Nanobody design against a DUF7079 domain

A tyrosine on a helix near the carboxyl terminus marks the site studied on the DUF7079 domain-containing protein from Atopomonas. Phenylalanines and glutamates lie near it, and neighbouring loops expose backbone groups to the binder, a nanobody. All structures and binding effects described here were calculated, and only experiments could confirm them.

Target sequence: MDDLLSPDEQIKIWAALSDAFLDTEVNYQHIAKQICDYPLPVLEHMFFTEVTPVCAANAFAVIPTVWAAFDEKWLAEEISKNLSKKRTVLGKIAGHIKLKFLRKYFAEEWQEIARAIEAERISRRP

Starting nanobody: QVQLQESGGGLVQPGGSLRLSCAASGTLSNIRYIGWYRQAPGKERELVASISRGGTTLYAESVEGRFTISRDNVKNTLYLQMNSLKPEDTAMYYCRDILSNSWGQGTQVTVSS

Predicted structure:
């Protein structure tokens, strides 16, 4: 009946999507292998509304608090805190950037993830 | 790691224009996100504008419509065109490779009558 994600599933998806905000090269295939079984609209929503505001704010900060990999506990705490607020952390850094501009700015990252998910689904077909 | 060197700052009257340049020692097209920050005296350093490898731009509200970020991957140079300058734009301007956390040394922009 209810297809909503469990807390453990949410954390797993958040951690996988957060890899798109790491320093150098992103292994999109590795991301896709972790999450390809979940519906793309759900993953897209989580990427743009939950993960991106938190992880982009960390990267854009003058002194990032996370630089190597995002800890699952840290992600869960920061995403929950951000969802309960009227303003995002990124808004403070960049002077109140609207969420729709963040979606446009990071659309290429989502497209790479989505392509990798489709490729992974194809490779898994019997 | 990419090395970044800013230039083009100077003294300009209100309403004037300046174009900042940031020369990258490596291959600019490999940098996923690069941008300009600024720091006015006694203030925290803040994001001004950023541009993705694919060319999508992001601006702080305080500069939108007046500043334009662009990149030239052939010349390995990032630009910030600053128009309709105001005294509150006075700051040291820094170029940054955002995900590698690499900064240039900065170039001073002073807007004063």

Residues are numbered sequentially along each chain, without an antibody numbering scheme. In the starting model, the nanobody's CDR1 loop faced the target's Glu109, CDR2 lay over that tyrosine, Tyr105, and CDR3 and the framework met the target loop from Ala59 to Pro64. Each round applied edits to the baseline, the best nanobody so far.

Round 1. In the computational screen, Arg32Ile with Leu58Tyr was predicted to weaken binding greatly, and the edits were dropped. In CDR1, Arg32 had formed a salt bridge with the target's Glu109 and hydrogen bonds to the backbone of its Ala20 and Leu22, none of which an isoleucine side chain can make. In CDR2, Leu58 had rested against the target's Phe60, Ile97, Phe101 and Tyr105, where tyrosine may have been too bulky. The variant could not be placed reliably, so these explanations are inferences.

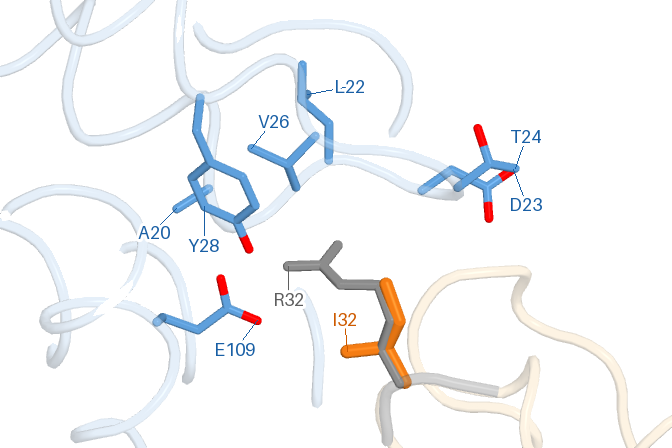
Arg32Ile overlaid on the baseline pose near the target's Ala20, Leu22 and Glu109, with the old side chain gray, the new one orange and target residues blue. These views use one predicted model apiece and draw its polar contacts as dashes; the text follows the consensus of the predictions, so the two can differ.

Round 2. Ser52Glu with Arg96Leu gave a much worse predicted binder, which was discarded. In CDR3, Arg96 had donated hydrogen bonds to the target backbone at Ala59, Phe60 and Ala61, whereas leucine made no lasting contact. The nanobody adopted a different pose, in which CDR2 position 52, formerly against the target's Tyr105, brought its new negative charge close to the target's Glu50.

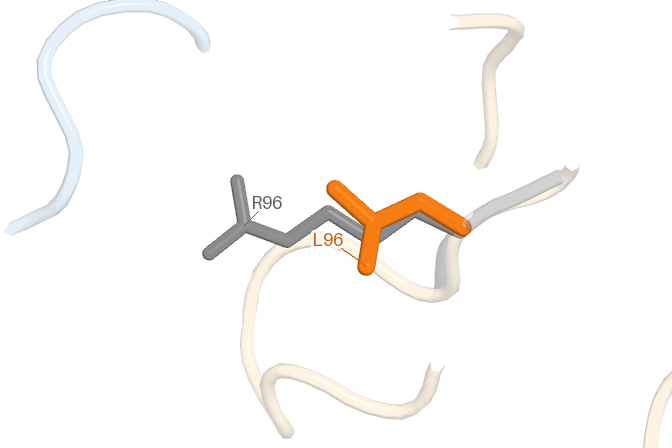
Arg96Leu with the old binder overlaid on the new pose, and no target residue near enough to draw.

Round 3. The Ser52Thr and Leu58Met variant was expected to bind more avidly than the starting design, and it became the baseline. Thr52 still lay against the target's Tyr105, while Met58 kept the target's Phe60, Phe101 and Tyr105 but not Ile97. Elsewhere, the nanobody's Tyr33 reached the target's Phe60, and its Glu61 left the target's His96. Flexible methionine may have fitted the aromatic rings better, although its effect could not be separated from the threonine's.

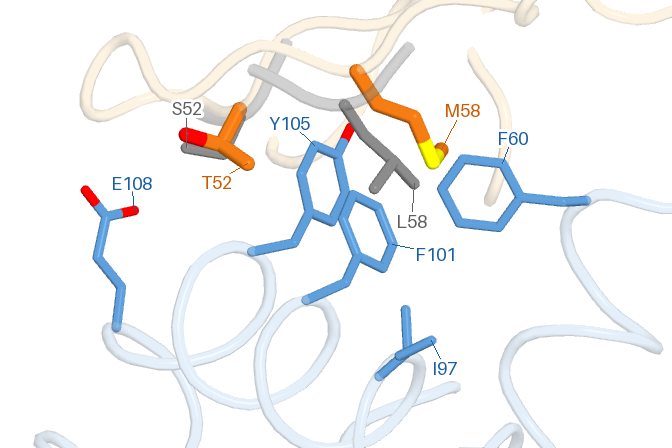
Leu58Met and Ser52Thr beside the target's Phe60, Phe101 and Tyr105.

Round 4. Tyr33Phe, Thr52Asn and Gly54Ser were together predicted to strengthen binding, and were carried forward as the new baseline. In CDR1, Phe33 gave up a hydrogen bond to the target's Glu109 but stayed against it and against Phe60, Tyr105 and Phe106. Asn52 added a hydrogen bond to the backbone of the target's Tyr105, while Ser54 lost glycine's backbone bond to the target's Glu108. The nanobody's Arg32 also shifted a backbone bond from the target's Leu22 to Asp23 and met Thr24. The new bonding plausibly outweighed the losses, but no edit could be credited alone.

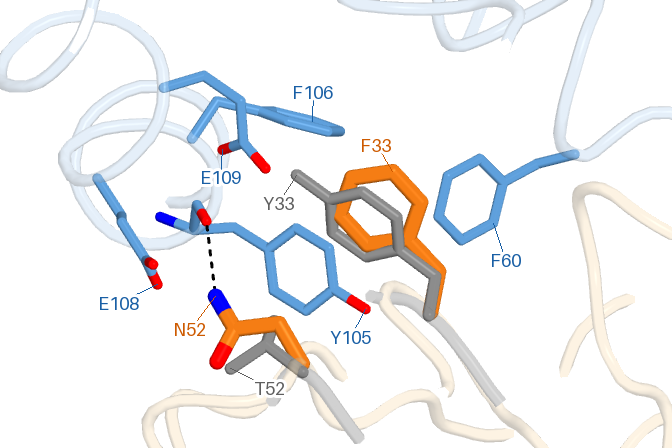
Tyr33Phe and Thr52Asn among the target's Phe60, Tyr105, Phe106 and Glu109.

Round 5. Tyr59Leu, Arg96Gly and Ile98Val produced a worse binder by calculation, and were not kept. Tyr59, in CDR2, had only grazed the target's Ile97. Gly96 lost the arginine's backbone bonds, and CDR3 position 98 moved from the target's Ala59 and Phe60 to Phe60, Ala61 and Val62. The framework's Tyr37 and Trp103 came away from the target's Val62. A new salt bridge from the nanobody's Arg53 to the target's Glu25 apparently failed to compensate.

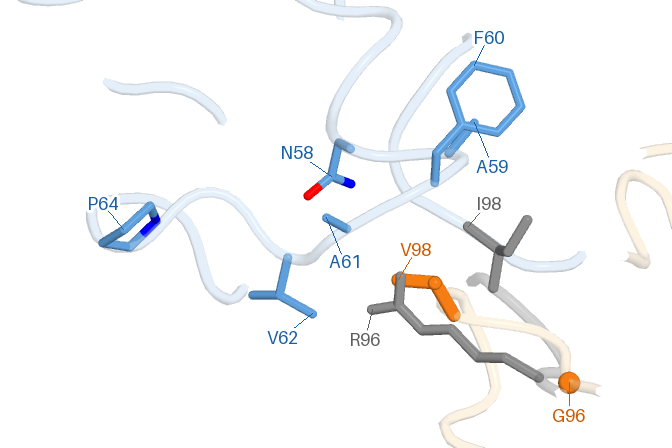
Ile98Val and Arg96Gly along the target loop from Asn58 to Pro64.

Round 6. With Arg32Asn, Tyr59Ile and Asn101Ile, the nanobody was predicted to bind far less avidly than the baseline, which stood. No dependable pose emerged. Tyr59 and the CDR3 residue Asn101 had been peripheral, so suspicion fell on position 32, where short, neutral asparagine could not reproduce the salt bridge to the target's Glu109.

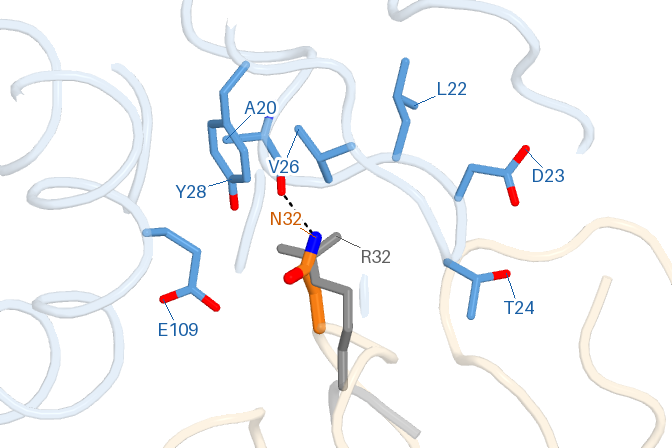
Arg32Asn near the target's Ala20, Asp23, Thr24 and Glu109.

Round 7. Arg32His, Thr56Tyr and Ile98Tyr were predicted to weaken binding severely, and were set aside. The complex was too uncertain to interpret. Histidine is shorter than arginine and mostly uncharged at neutral pH. The tyrosines may also have crowded places where compact side chains had fitted, Thr56 of CDR2 against the target's Lys104 and Tyr105, and Ile98 against its Ala59 and Phe60.

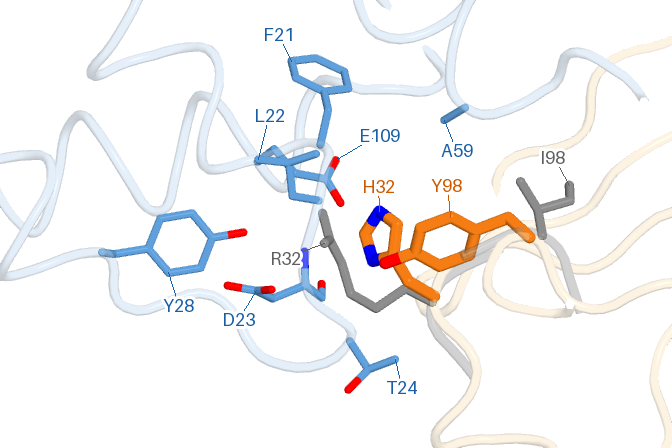
Arg32His and Ile98Tyr overlaid on the baseline pose near the target's Asp23, Ala59 and Glu109.

Round 8. The CDR2 edits Ser50Gln, Ile51Met and Arg53Ala yielded a much poorer modelled binder, with no settled orientation, and were rejected. Ser50 had hydrogen-bonded to the target's Tyr105, as had the backbone of Ile51, while Arg53 only brushed the target's Glu108. A longer side chain at position 50 may have pushed the strand away from the tyrosine.

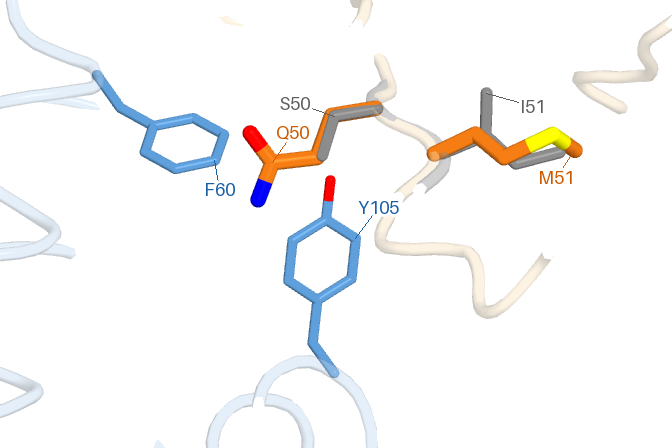
Ser50Gln and Ile51Met overlaid on the baseline pose beside the target's Phe60 and Tyr105.

Round 9. The variant carrying Arg32Gly, Ser50Arg and Tyr59Glu was expected to bind far less tightly than the baseline, and was discarded. Its placement was unreliable. Glycine removed the side chain that had spanned the target's Ala20, Asp23 and Glu109, and arginine put bulk and charge where a small serine had met the target's Tyr105. Either could have been responsible.

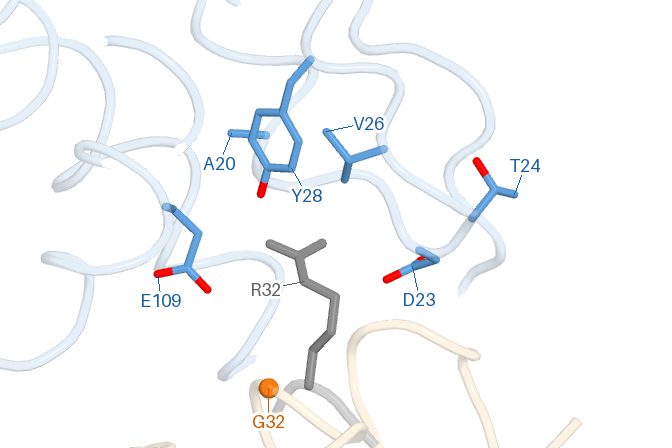
Arg32Gly near the target's Ala20, Asp23 and Glu109.

Round 10. Arg32Lys, Ile51Leu and Thr57Ile were predicted to weaken binding, so the baseline remained. Lys32 kept the hydrogen bond to the target's Ala20 and touched Glu109, but lost the salt bridge and the contacts with Asp23 and Thr24. Its single amino group probably could not bridge as widely as arginine's guanidinium. Leu51 lost the backbone bond to the target's Tyr105, which CDR2 position 57 only skimmed before and after. The framework's Glu64 gained a salt bridge to the target's Lys98, apparently too little to offset this.

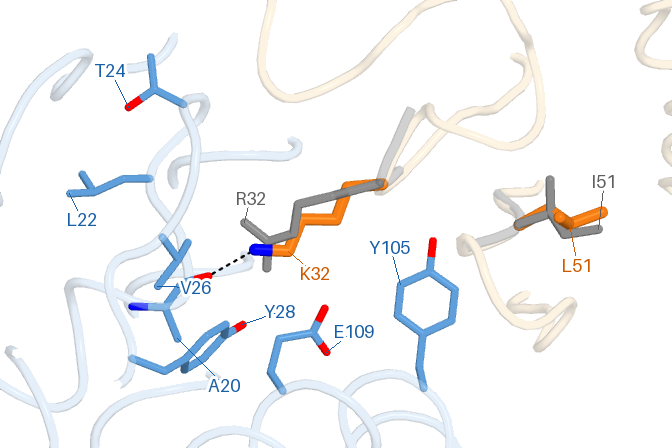
Arg32Lys and Ile51Leu with the target's Ala20, Tyr105 and Glu109.

Round 11. Arg32Tyr, Ile51Tyr and Asn52Leu made a far worse binder in the prediction, and were dropped. The model offered no trustworthy arrangement. Tyr32 lacked the charge that had paired with the target's Glu109, and Leu52 lacked the amide that had bonded to the backbone of its Tyr105. A ring at position 51 might also have distorted CDR2.

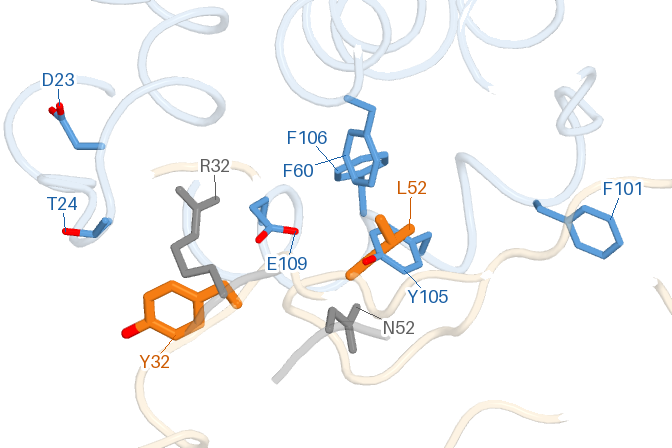
Arg32Tyr and Asn52Leu overlaid on the baseline pose near the target's Asp23, Tyr105 and Glu109.

Round 12. The Thr57Met, Arg96Tyr and Ile98Phe variant was predicted to bind much less avidly than the baseline, and went no further. Its binding mode was unresolved. Thr57 had made little contact, so the CDR3 edits were the likelier cause: they set aromatic rings against the target's Ala59 to Ala61, whose exposed backbone had accepted hydrogen bonds from arginine.

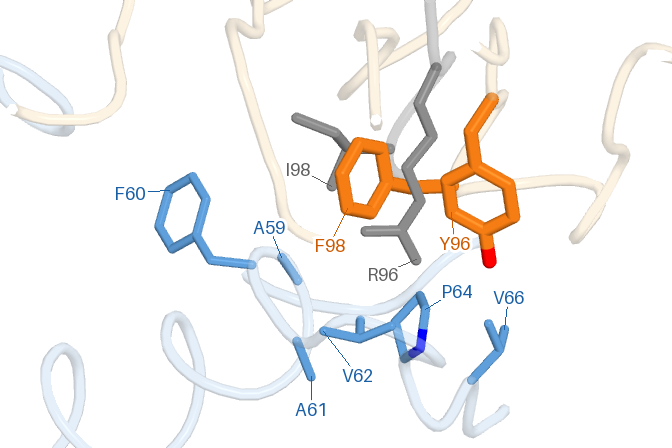
Ile98Phe and Arg96Tyr beside the target's Ala59, Phe60, Ala61 and Val62.

Round 13. Asn52Ser, Met58Ile and Ile98Gly were computed to weaken binding sharply, leaving the pose in doubt and the baseline unchanged. Ser52 had been compatible with the starting complex, which pointed to the other edits. Isoleucine, branched near the backbone, may have fitted poorly where Met58 had met the target's Phe60, Ile97, Phe101 and Tyr105. Gly98 left no side chain to cover the target's Ala59 and Phe60.

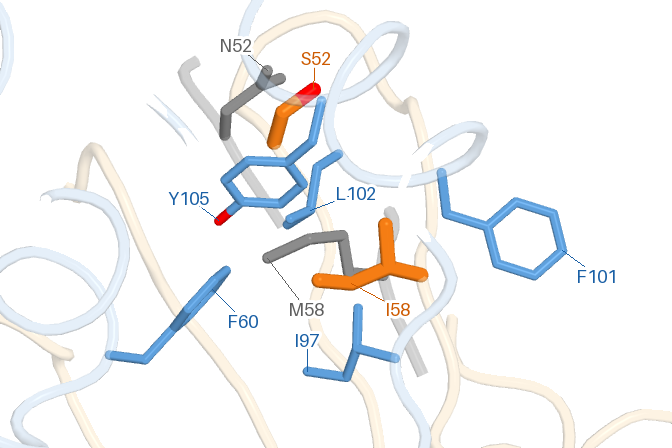
Met58Ile and Asn52Ser near the target's Phe60, Ile97, Phe101 and Tyr105.

Round 14. Phe33Gln, Tyr59Gln and Asn101Gly gave a much weaker predicted binder, which was not retained. Gln33 formed hydrogen bonds with the target's Tyr105 and Glu109 but lost Phe60 and Phe106, and the neighbouring Arg32 lost its salt bridge. The nanobody's positions 59 and 101 remained marginal. The new polar bonds therefore seemed a poor exchange for a ring among aromatic neighbours.

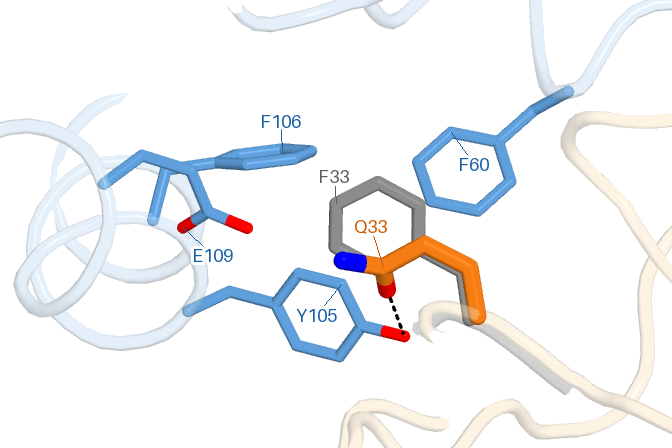
Phe33Gln among the target's Phe60, Tyr105, Phe106 and Glu109.

Round 15. The Ser29Ala and Thr56Val variant was expected to bind about as well as the baseline, which was kept. CDR1 position 29 made no persistent contact in either form. Valine, similar in shape to threonine, lay against the same target residues, Lys104 and Tyr105, suggesting that the hydroxyl was dispensable.

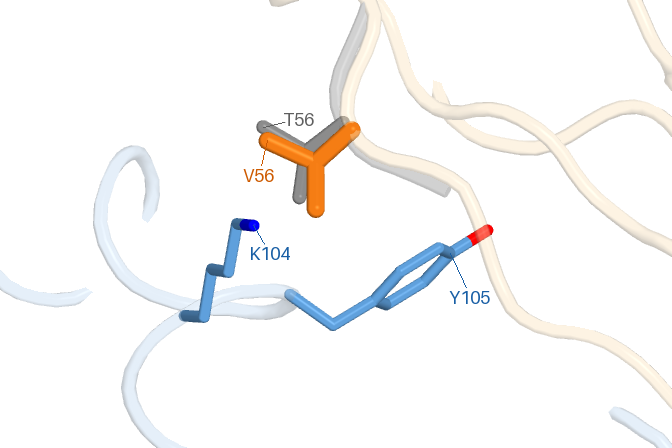
Thr56Val beside the target's Lys104 and Tyr105.

Round 16. Arg32His, Ile98Trp and Leu99His were predicted to reduce binding greatly, and were abandoned. No credible complex was obtained. Histidine again replaced the arginine paired with the target's Glu109, and tryptophan may have overfilled the space beside the target's Ala59 and Phe60. Leu99, in CDR3, had only lightly touched the target's Phe21 to Thr24 and Ala59.

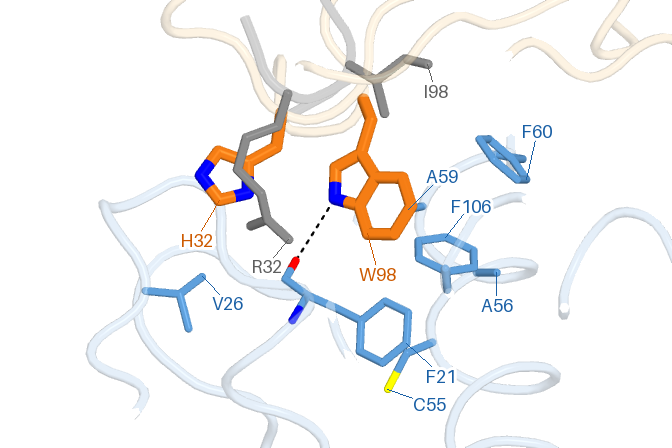
Ile98Trp and Arg32His near the target's Phe21, Ala59, Phe60 and Phe106.

Round 17. Ser50Met, Met58Tyr and Arg96Met resulted in a far worse computed binder, which was rejected. Without a reliable pose, the causes could not be distinguished. The CDR2 edits both added bulk beside the target's Tyr105, and Met96, though long and flexible like arginine, could not donate its hydrogen bonds.

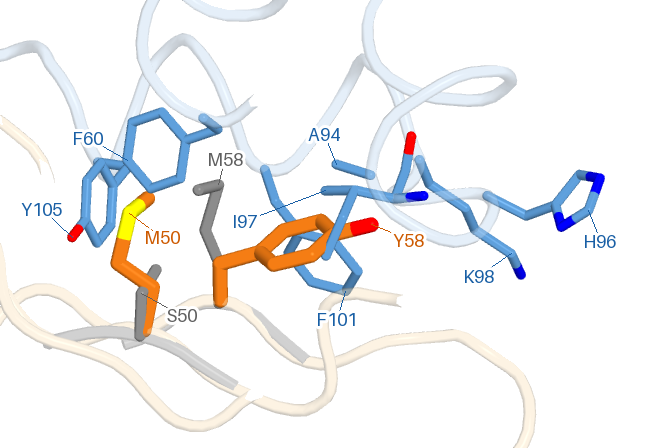
Met58Tyr and Ser50Met overlaid on the baseline pose near the target's Phe60, Phe101 and Tyr105.

Round 18. With Ile51Tyr, Thr57Leu and Arg96Ile, the nanobody was expected to bind far more weakly than the baseline, and the edits were discarded. Its position on the target was uncertain. Ile96 offered no side-chain donor to the target's Ala59, Phe60 and Ala61, and the larger CDR2 residues may have disturbed the strand along the target's Tyr105.

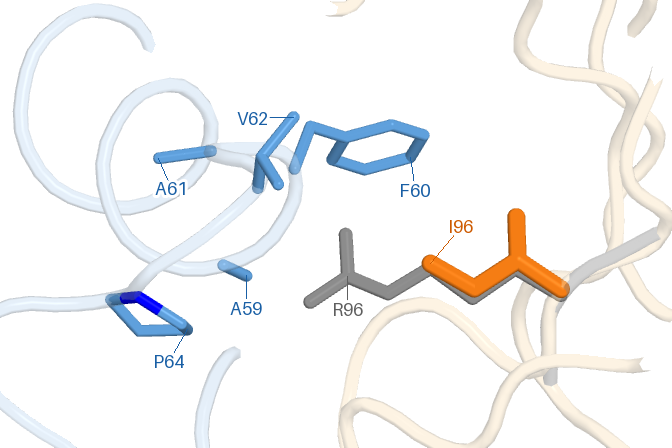
Arg96Ile overlaid on the baseline pose beside the target's Ala59, Phe60 and Ala61.

The best design overall came from round 4, and differed from the start by Tyr33Phe, Ser52Asn, Gly54Ser and Leu58Met. It was predicted to bind better than the starting nanobody, with moderate confidence in the modelled interface.

Final nanobody: QVQLQESGGGLVQPGGSLRLSCAASGTLSNIRFIGWYRQAPGKERELVASINRSGTTMYAESVEGRFTISRDNVKNTLYLQMNSLKPEDTAMYYCRDILSNSWGQGTQVTVSS

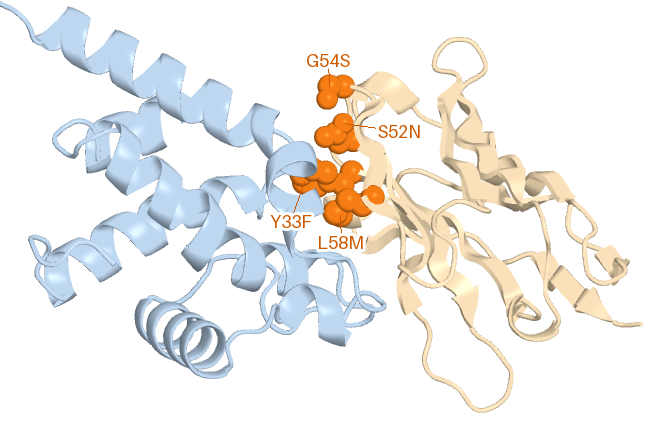
The final complex, with the target pale blue, the nanobody pale orange and the side chains that differ from the start as orange spheres.

Because edits were always combined, preferences at single positions remain inferences. The predictions favored arginine at nanobody position 32, bridging the target's Glu109 and the backbone of Ala20 and Asp23, and at position 96, bonding to the target backbone from Ala59 to Ala61. Every variant lacking either was predicted to bind worse, even with lysine at 32.

Around the target's Phe60 and Tyr105, the predictions favored phenylalanine at nanobody position 33, a small serine at 50, isoleucine at 51, a neutral polar asparagine at 52 and flexible methionine at 58. Threonine or valine served at 56, and isoleucine suited 98. The framework's Tyr37, Arg45, Leu47 and Trp103, never edited, completed the cover of the target's Phe60 and Val62. The predictions argued against replacing either arginine, exchanging the ring at 33 for glutamine, enlarging position 50, placing glutamate or leucine at 52, or introducing aromatic rings at 51, 58 or 98.